Nanobody binding to a Kyanoviridae glutaredoxin

This site on a glutaredoxin from unclassified Kyanoviridae mixes acidic and nonpolar side chains across strands, loops and a helix. A binder has to cover the nonpolar groups while leaving the nearby carboxylates either in water or paired with polar partners. The binder here is a nanobody (VHH) of 119 residues. All structures and binding outcomes below are computed, and none has been measured.

Target sequence: MKVFTVYSKNGCPYCTKVVSALQLAELQYVELKLDRDFDKNQFYADFGQGSTFPQVSVDGKTIGGCMETVKYLKENKLV

Starting nanobody: EVQLVESGGGLVQPGGSLRLSCAASGFYFYPAFMSWVRQAPGKGLEWVSYILFDSEYANYADSVKGRFTISRDNSKNTLYLQMNSLRAEDTASYYCARNKPGTGEPAVWGQGTLVTVSS

Here is the predicted structure of the unmutated complex.
Amino acid sequence: MKVFTVYSKNGCPYCTKVVSALQLAELQYVELKLDRDFDKNQFYADFGQGSTFPQVSVDGKTIGGCMETVKYLKENKLV
Amino acid sequence: EVQLVESGGGLVQPGGSLRLSCAASGFYFYPAFMSWVRQAPGKGLEWVSYILFDSEYANYADSVKGRFTISRDNSKNTLYLQMNSLRAEDTASYYCARNKPGTGEPAVWGQGTLVTVSS
């Protein structure tokens, strides 16, 4: 079963949107929070300087942010 | 400073078992995408297994599925590989790795621990 990982932060509308999309699709996901599960240093080391929230991975490989995730769900008929 | 230190390798007979350990430090372990990779003598790197989070999200190469079990103890920042029913073709140096989420490729790994399966 695929598992989605959402690298998220508080006050992030696109983070909320992508999590809502995963919930509505009844897909398995884990939401990680900035300053709870990682810090900005680890985030930029992992995703590159200038990266924005959210970052979404499927089984450990990043697919992108909110819009890329919605596209992935449609292309794979998960919604 | 990120460190990964493997241990637990050795000489074992075919059909035997070994448990490898990897002590991790210098990064947030829980969200880390962790894996085991091996290199047989004269061969390239072969991924063995990966794990996300709390051991619920693990995957294995077909060559080891059913014989090897990856796990982690997040309270000890330690990754494990239980190897059962060992075969001669499992002989390799085994490396613990932290993979980048973006590429899925190892970004940091340790020195390795040698496993030799021989009569």
């Amino acid at each position: 079963m695929k598992v989605f990982t959402v690298y998220s932060k508080n006050g992030c509308p696109y983070c909320t949107k992508v999590v809502s999309a995963l919930q509505l699709a009844e897909l398995q996901y884990v939401e990680l929070k900035l300053d709870r599960d990682f810090d900005k240093n680890q985030f930029y080391a992992d995703f590159g300087q200038g990266s924005t929230f959210p970052q979404v991975s499927v089984d450990g490989k990043t697919i992108g942010g909110c819009m890329e995730t919605v596209k992935y769900l449609k292309e794979n008929k998960l919604v | 400073e990120v460190q990964l230190v493997e241990s637990g390798g050795g000489l074992v007979q075919p059909g035997g078992s070994l448990r490898l350990s990897c002590a991790a430090s210098g990064f947030y372990f829980y969200p880390a995408f962790m894996s085991w990779v091996r290199q047989a003598p004269g061969k390239g790197l072969e991924w063995v297994s990966y794990i996300l989070f709390d051991s619920e999200y693990a995957n294995y190469a077909d060559s080891v599925k059913g014989r090897f079990t990856i796990s982690r103890d997040n309270s000890k920042n330690t990754l494990y590989l239980q190897m059962n029913s060992l075969r001669a073709e499992d002989t390799a140096s085994y490396y613990c790795a932290r993979n980048k989420p973006g590429t899925g490729e190892p970004a940091v790994w340790g020195q390795g621990t040698l496993v030799t399966v021989s009569s």

Residues are numbered sequentially along each chain, not by an antibody scheme. At the start, the binder's CDR1 lies against target Leu32, Asp37 to Asp39, Gln42 and Gly60. CDR2 covers target Val3, Thr5, Gln28, Val30, Asp59 and Gly60. CDR3 meets target Phe47 and Thr62, and its Arg98 forms a salt bridge with target Asp46. Each step makes one mutation in the running best, initially this design, and is compared with it.

As a result of mutating Tyr28 to Pro in CDR1, predicted affinity decreases. The tyrosine rests against target Asp37, Phe38, Asp39 and Gln42, and its backbone hydrogen bonds to Gln42. With proline, the complex cannot be modelled reliably, so the new contacts are unknown. Proline removes both a broad ring and the backbone NH, and either loss could matter. Tyr28 stays.

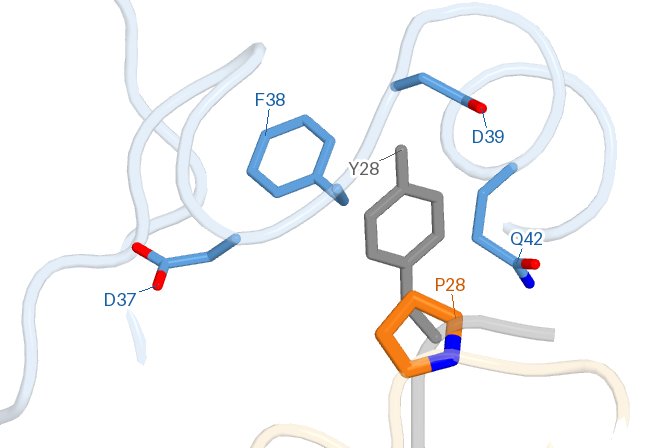
Tyr28 to Pro, with the old side chain in gray, the new one in orange, and target Asp37, Phe38, Asp39 and Gln42 in blue. Here and below, any dashes link polar atoms that lie close in one sampled model; a bond that most other predictions lack is treated as absent in the text.

Applied to this binder, Tyr30 to Phe in CDR1 is predicted to be neutral for binding. Either ring lies against target Leu32, which suggests that the hydroxyl adds little to this nonpolar contact. The running best keeps its tyrosine.

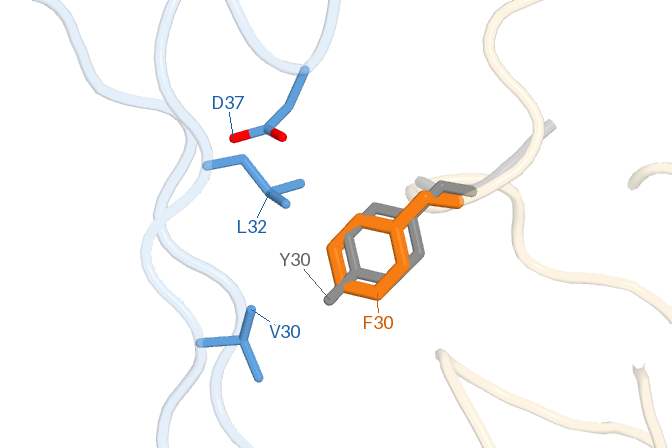
Tyr30 to Phe, with target Val30, Leu32 and Asp37.

In the modelled complex, the Pro101 to Ala variant binds more favorably than the running best. This CDR3 alanine still sits against target Asp46 and Phe47 and retains part of the proline's backbone hydrogen bonding to Thr62. Next door, binder Gly102 gains a hydrogen bond between its backbone and that of target Asp46, while binder Phe53 loses contact with target Thr5. Removing the proline ring may let the loop settle against the helix. Ala101 is carried forward.

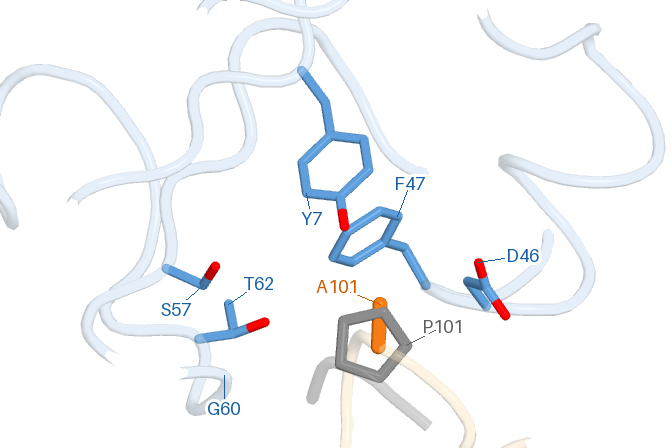
Pro101 to Ala, with target residues including Asp46, Phe47 and Thr62.

From what the model says, Gly102 to Leu in CDR3 likely has no effect on binding. The backbone hydrogen bond at this position switches from target Asp46 to Thr62, which the leucine also leans on. Binder Ala101 gains a bond to the Thr62 backbone and binder Phe53 regains target Thr5, but binder Lys100 and Ala101 no longer pack against Asp46. The gains and losses appear to cancel, and Gly102 stays.

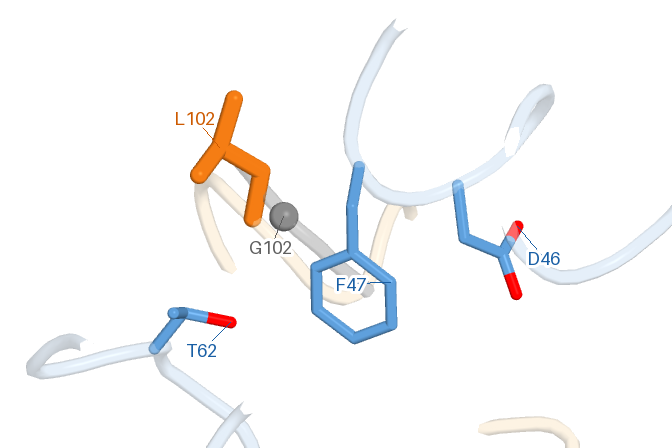
Gly102 to Leu, with target Asp46, Phe47 and Thr62.

Put simply, Phe53 to His in CDR2 is expected to make this binder stick more tightly. Phenylalanine touches target Val30 and Leu32, whereas the smaller, more polar histidine touches only Val30. Elsewhere, binder Pro31 trades its contact with Leu32 for a backbone hydrogen bond to target Tyr7, and binder Phe33 and Leu52 reach target Thr5 and Val3, respectively. The benefit may come from this reseating of the neighbors more than from histidine itself. His53 joins the running best.

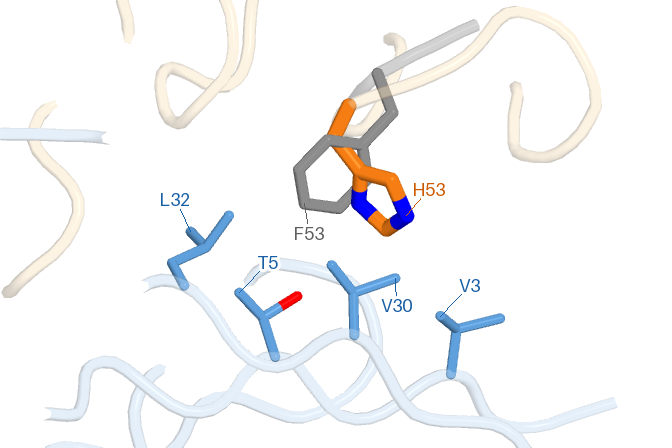
Phe53 to His, with target Val3, Thr5, Val30 and Leu32.

When Phe33 is mutated to Asn in CDR1, computed affinity falls sharply. The phenylalanine covers target Thr5 and Gly60, and the asparagine variant has no dependable placement on the target. Glycine leaves its backbone open to close packing, and a short amide that needs hydrogen bond partners is probably a poor substitute for a nonpolar group there. The mutation is dropped.

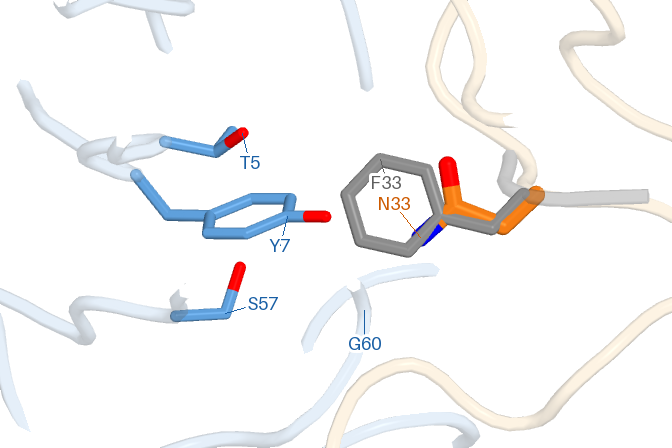
Phe33 to Asn, with target Thr5, Tyr7, Ser57 and Gly60.

In the next step, Leu52 to Phe in CDR2 is predicted to be detrimental to binding. Both side chains meet target Val3 and Asp59, and binder His53 even gains a hydrogen bond to target Thr5. The contacts do not explain the loss, though the larger, rigid ring may fit less comfortably. Leu52 stays.

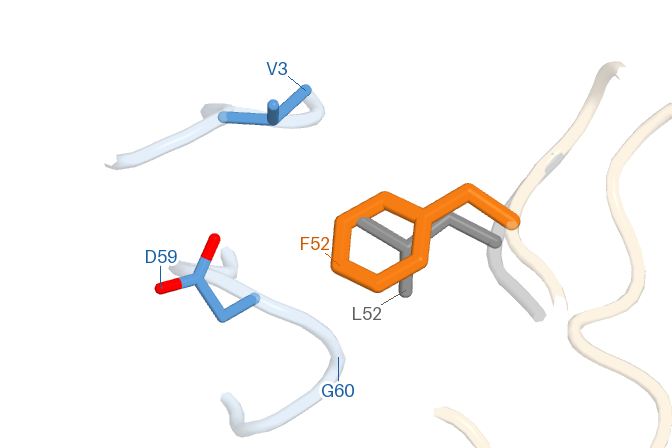
Leu52 to Phe, with target Val3, Asp59 and Gly60.

Modelled with the target, the Tyr28 to Phe variant binds about as favorably as the running best. Phenylalanine preserves the packing against target Asp37, Phe38, Asp39 and Gln42, along with the backbone hydrogen bond to Gln42. Taken with the proline result, this suggests that the ring and an ordinary backbone suffice without the hydroxyl. Tyr28 is retained.

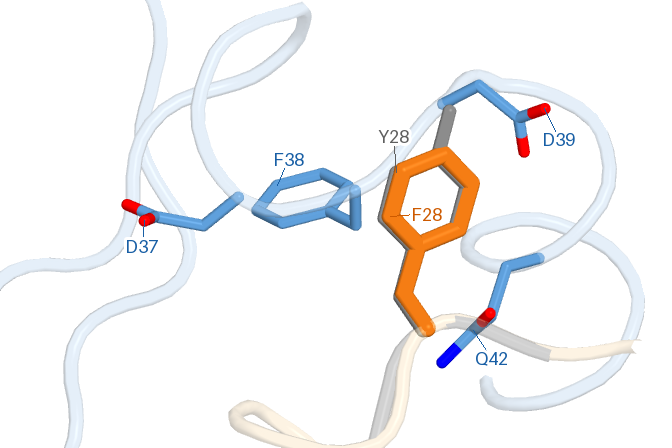
Tyr28 to Phe, with target Asp37, Phe38, Asp39 and Gln42.

According to the model, Ala107 to Leu in CDR3 likely enhances binding. Alanine makes no consistent contact with the target, while leucine just grazes target Ala45. Binder Ala101 gains a backbone hydrogen bond to target Asp46, and binder Leu52 loses contact with target Val3. The new touch is so light that leucine may act mostly by supporting the loop against the helix. Leu107 is carried forward.

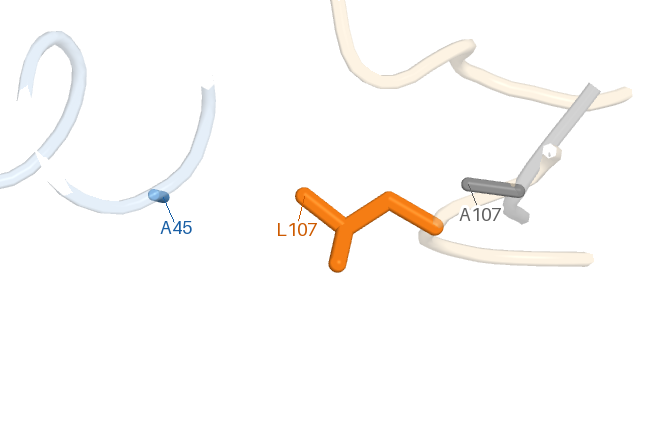
Ala107 to Leu, with target Ala45.

In plain terms, Lys100 to Ile in CDR3 is predicted to make the binder stick less tightly. Lysine lies along target Ala45 and Asp46. Isoleucine keeps only Asp46, and a new contact between binder His53 and target Thr5 does not make up the difference. A long, flexible, positive side chain plausibly suits this acidic helix better than a branched hydrocarbon, although the lysine shows no salt bridge. Lys100 stays.

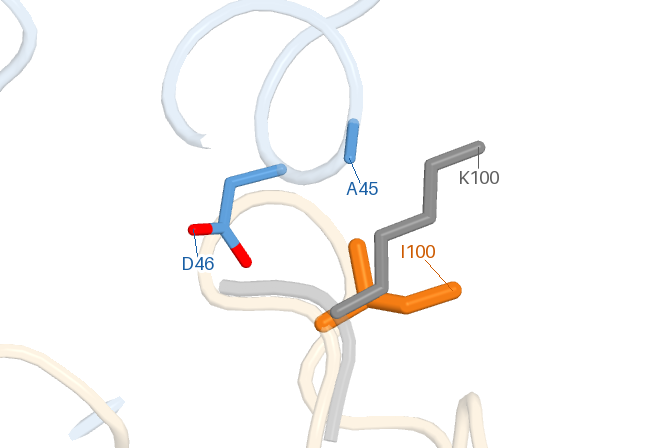
Lys100 to Ile, with target Ala45 and Asp46.

As a result of changing Leu107 to Val, modelled affinity decreases. The shorter side chain loses the light touch on target Ala45, and the backbone hydrogen bond from binder Ala101 to target Asp46 disappears. Both features are present with leucine and absent with alanine or valine, which suggests that reach matters here and nonpolar character alone is not enough. Leu107 is kept.

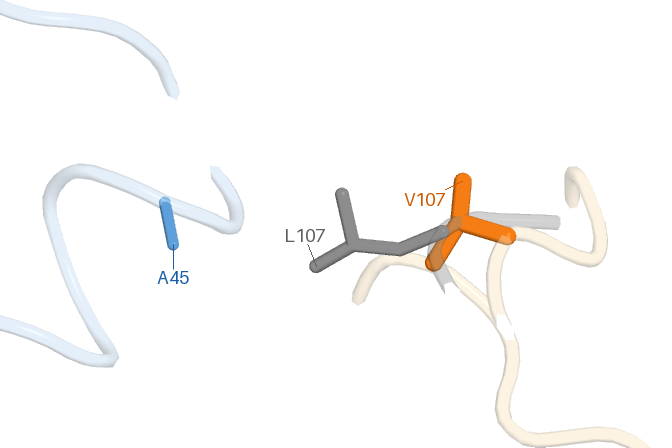
Leu107 to Val, with target Ala45.

Applied to the running best, Phe33 to Ile is predicted to be beneficial for binding. Isoleucine stays on target Gly60 and gives up Thr5, while binder Pro31 returns to target Leu32 and loses its hydrogen bond to target Tyr7. Set beside the asparagine result, this implies that the position needs a nonpolar side chain, and that a compact aliphatic one fits better than a ring. Ile33 is carried forward.

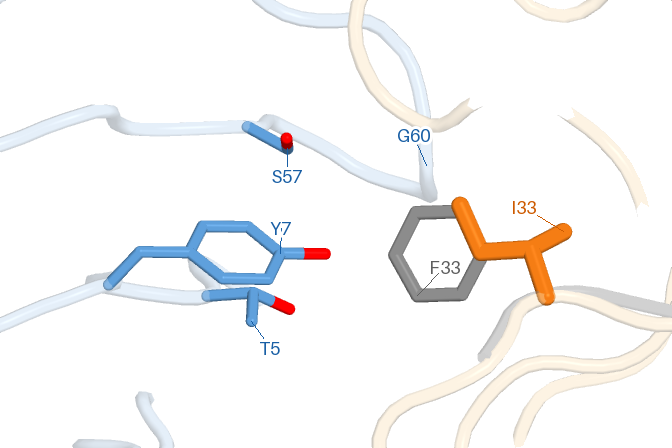
Phe33 to Ile, with target Thr5, Tyr7, Ser57 and Gly60.

In the computed complex, the Pro31 to Thr variant binds far less favorably than the running best. This CDR1 proline rests on target Leu32, and with threonine the binding arrangement is too uncertain to assign contacts. Proline may both supply a nonpolar surface and hold the loop in shape, two things a polar, less constrained residue would do poorly. Pro31 stays.

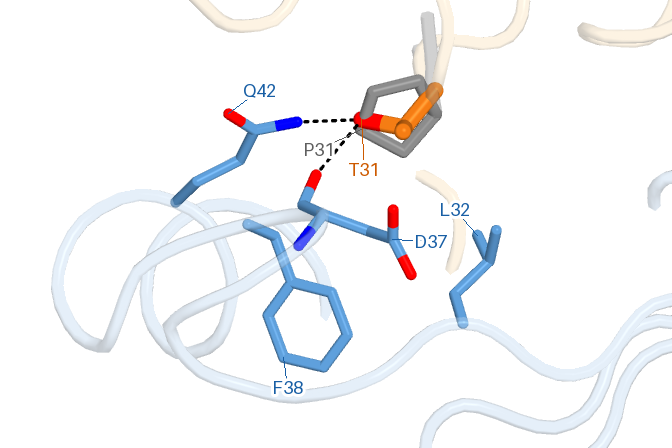
Pro31 to Thr, with target Leu32, Asp37, Phe38 and Gln42.

Going by the model, Lys100 to Arg likely leaves binding unchanged. Arginine remains against target Asp46 and replaces the packing on target Ala45 with a hydrogen bond to its backbone. This fits the idea that either long, positive side chain can serve where isoleucine falls short. The running best keeps lysine.

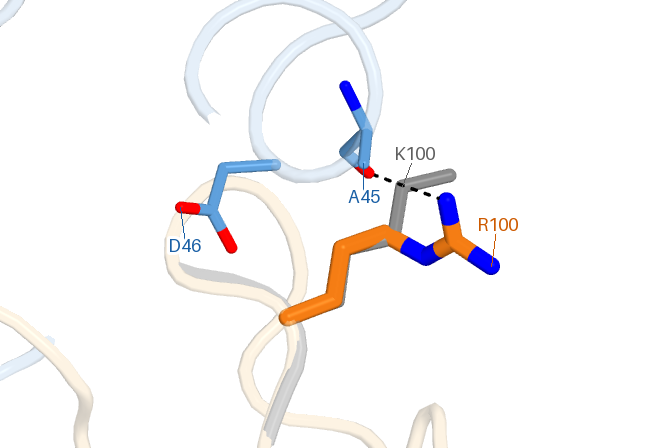
Lys100 to Arg, with target Ala45 and Asp46.

Put simply, Asn99 to Arg in CDR3 is expected to leave the binder sticking much as before. Both residues only brush target Asp46, and arginine forms no salt bridge with it. Added positive charge seems to bring little unless it is placed to meet a carboxylate. Asn99 stays.

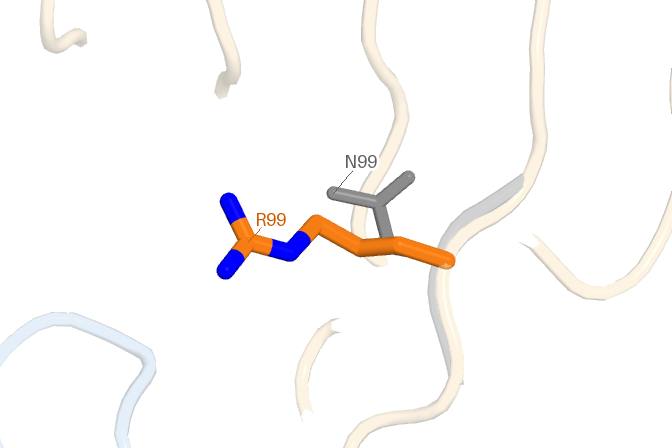
Asn99 to Arg, with no target residue close enough to be drawn.

With the mutation of Gly102 to Ser, predicted affinity holds. Serine keeps the backbone hydrogen bond with target Asp46, adds a side-chain bond to that residue's backbone, and touches target Phe47. The extra contacts bring no clear gain, perhaps because the hydroxyl must give up water to make them. Gly102 is retained.

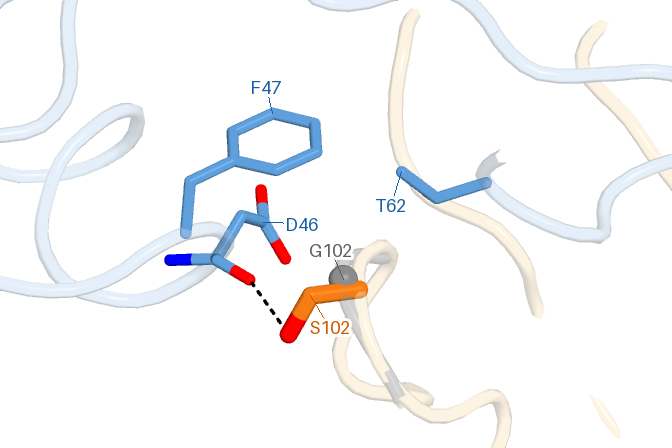
Gly102 to Ser, with target Asp46, Phe47 and Thr62.

In this binder, Tyr30 to Leu is predicted to be detrimental to binding. The new side chain loses target Leu32 and only skims target Asp37, and binder Pro31 comes off Leu32 as well. Since phenylalanine is tolerated in an earlier step, the aromatic ring is probably what keeps this part of CDR1 seated. Tyr30 stays.

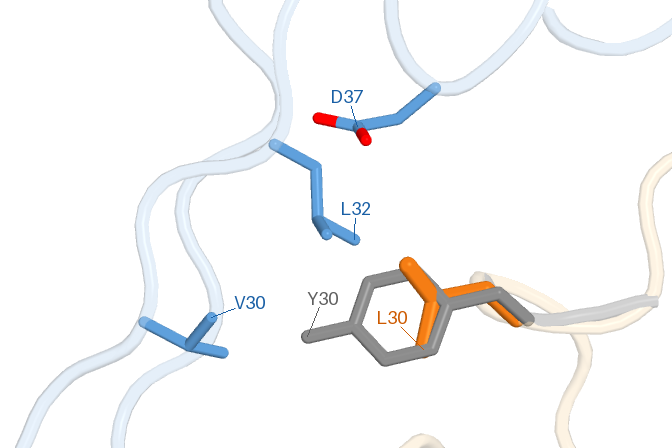
Tyr30 to Leu, with target Val30, Leu32 and Asp37.

The best design overall combines Phe33 to Ile, Phe53 to His, Pro101 to Ala and Ala107 to Leu. It is predicted to bind far better than the starting nanobody, and its interface is modelled with confidence.

Final nanobody: EVQLVESGGGLVQPGGSLRLSCAASGFYFYPAIMSWVRQAPGKGLEWVSYILHDSEYANYADSVKGRFTISRDNSKNTLYLQMNSLRAEDTASYYCARNKAGTGEPLVWGQGTLVTVSS

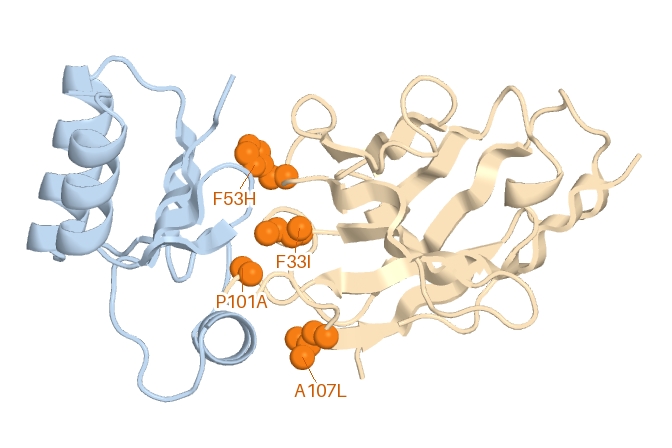
The whole final complex, with the target in pale blue, the binder in pale orange and the side chains that differ from the start as orange spheres.

Against this target, the predictions favor a CDR1 built for packing. That means aromatic rings at binder position 28, against target Asp37 to Asp39 and Gln42, and at position 30, against target Leu32. Tyrosine or phenylalanine serves at either. They also favor proline at binder position 31 and a nonpolar residue at 33 over target Gly60, with isoleucine the best of those tried. In CDR2, leucine at 52 and histidine at 53 are each preferred to phenylalanine.

In CDR3, the predictions favor a backbone that can hydrogen bond to target Asp46 and Thr62, with alanine at binder position 101, a long positive side chain at 100 and the reach of leucine at 107. Positions 99 and 102 accept the replacements tried without gain. The final interface also includes the salt bridge from binder Arg98 to target Asp46, and hydrogen bonds from binder Tyr50 to the target Asp59 backbone and from binder Tyr57 to target Gln28, though no step tests these residues.

The mutations most worth avoiding are the polar replacements threonine at binder position 31 and asparagine at 33, which give the largest predicted losses. Proline at 28, leucine at 30, phenylalanine at 52, isoleucine at 100 and valine at 107 are also expected to weaken binding.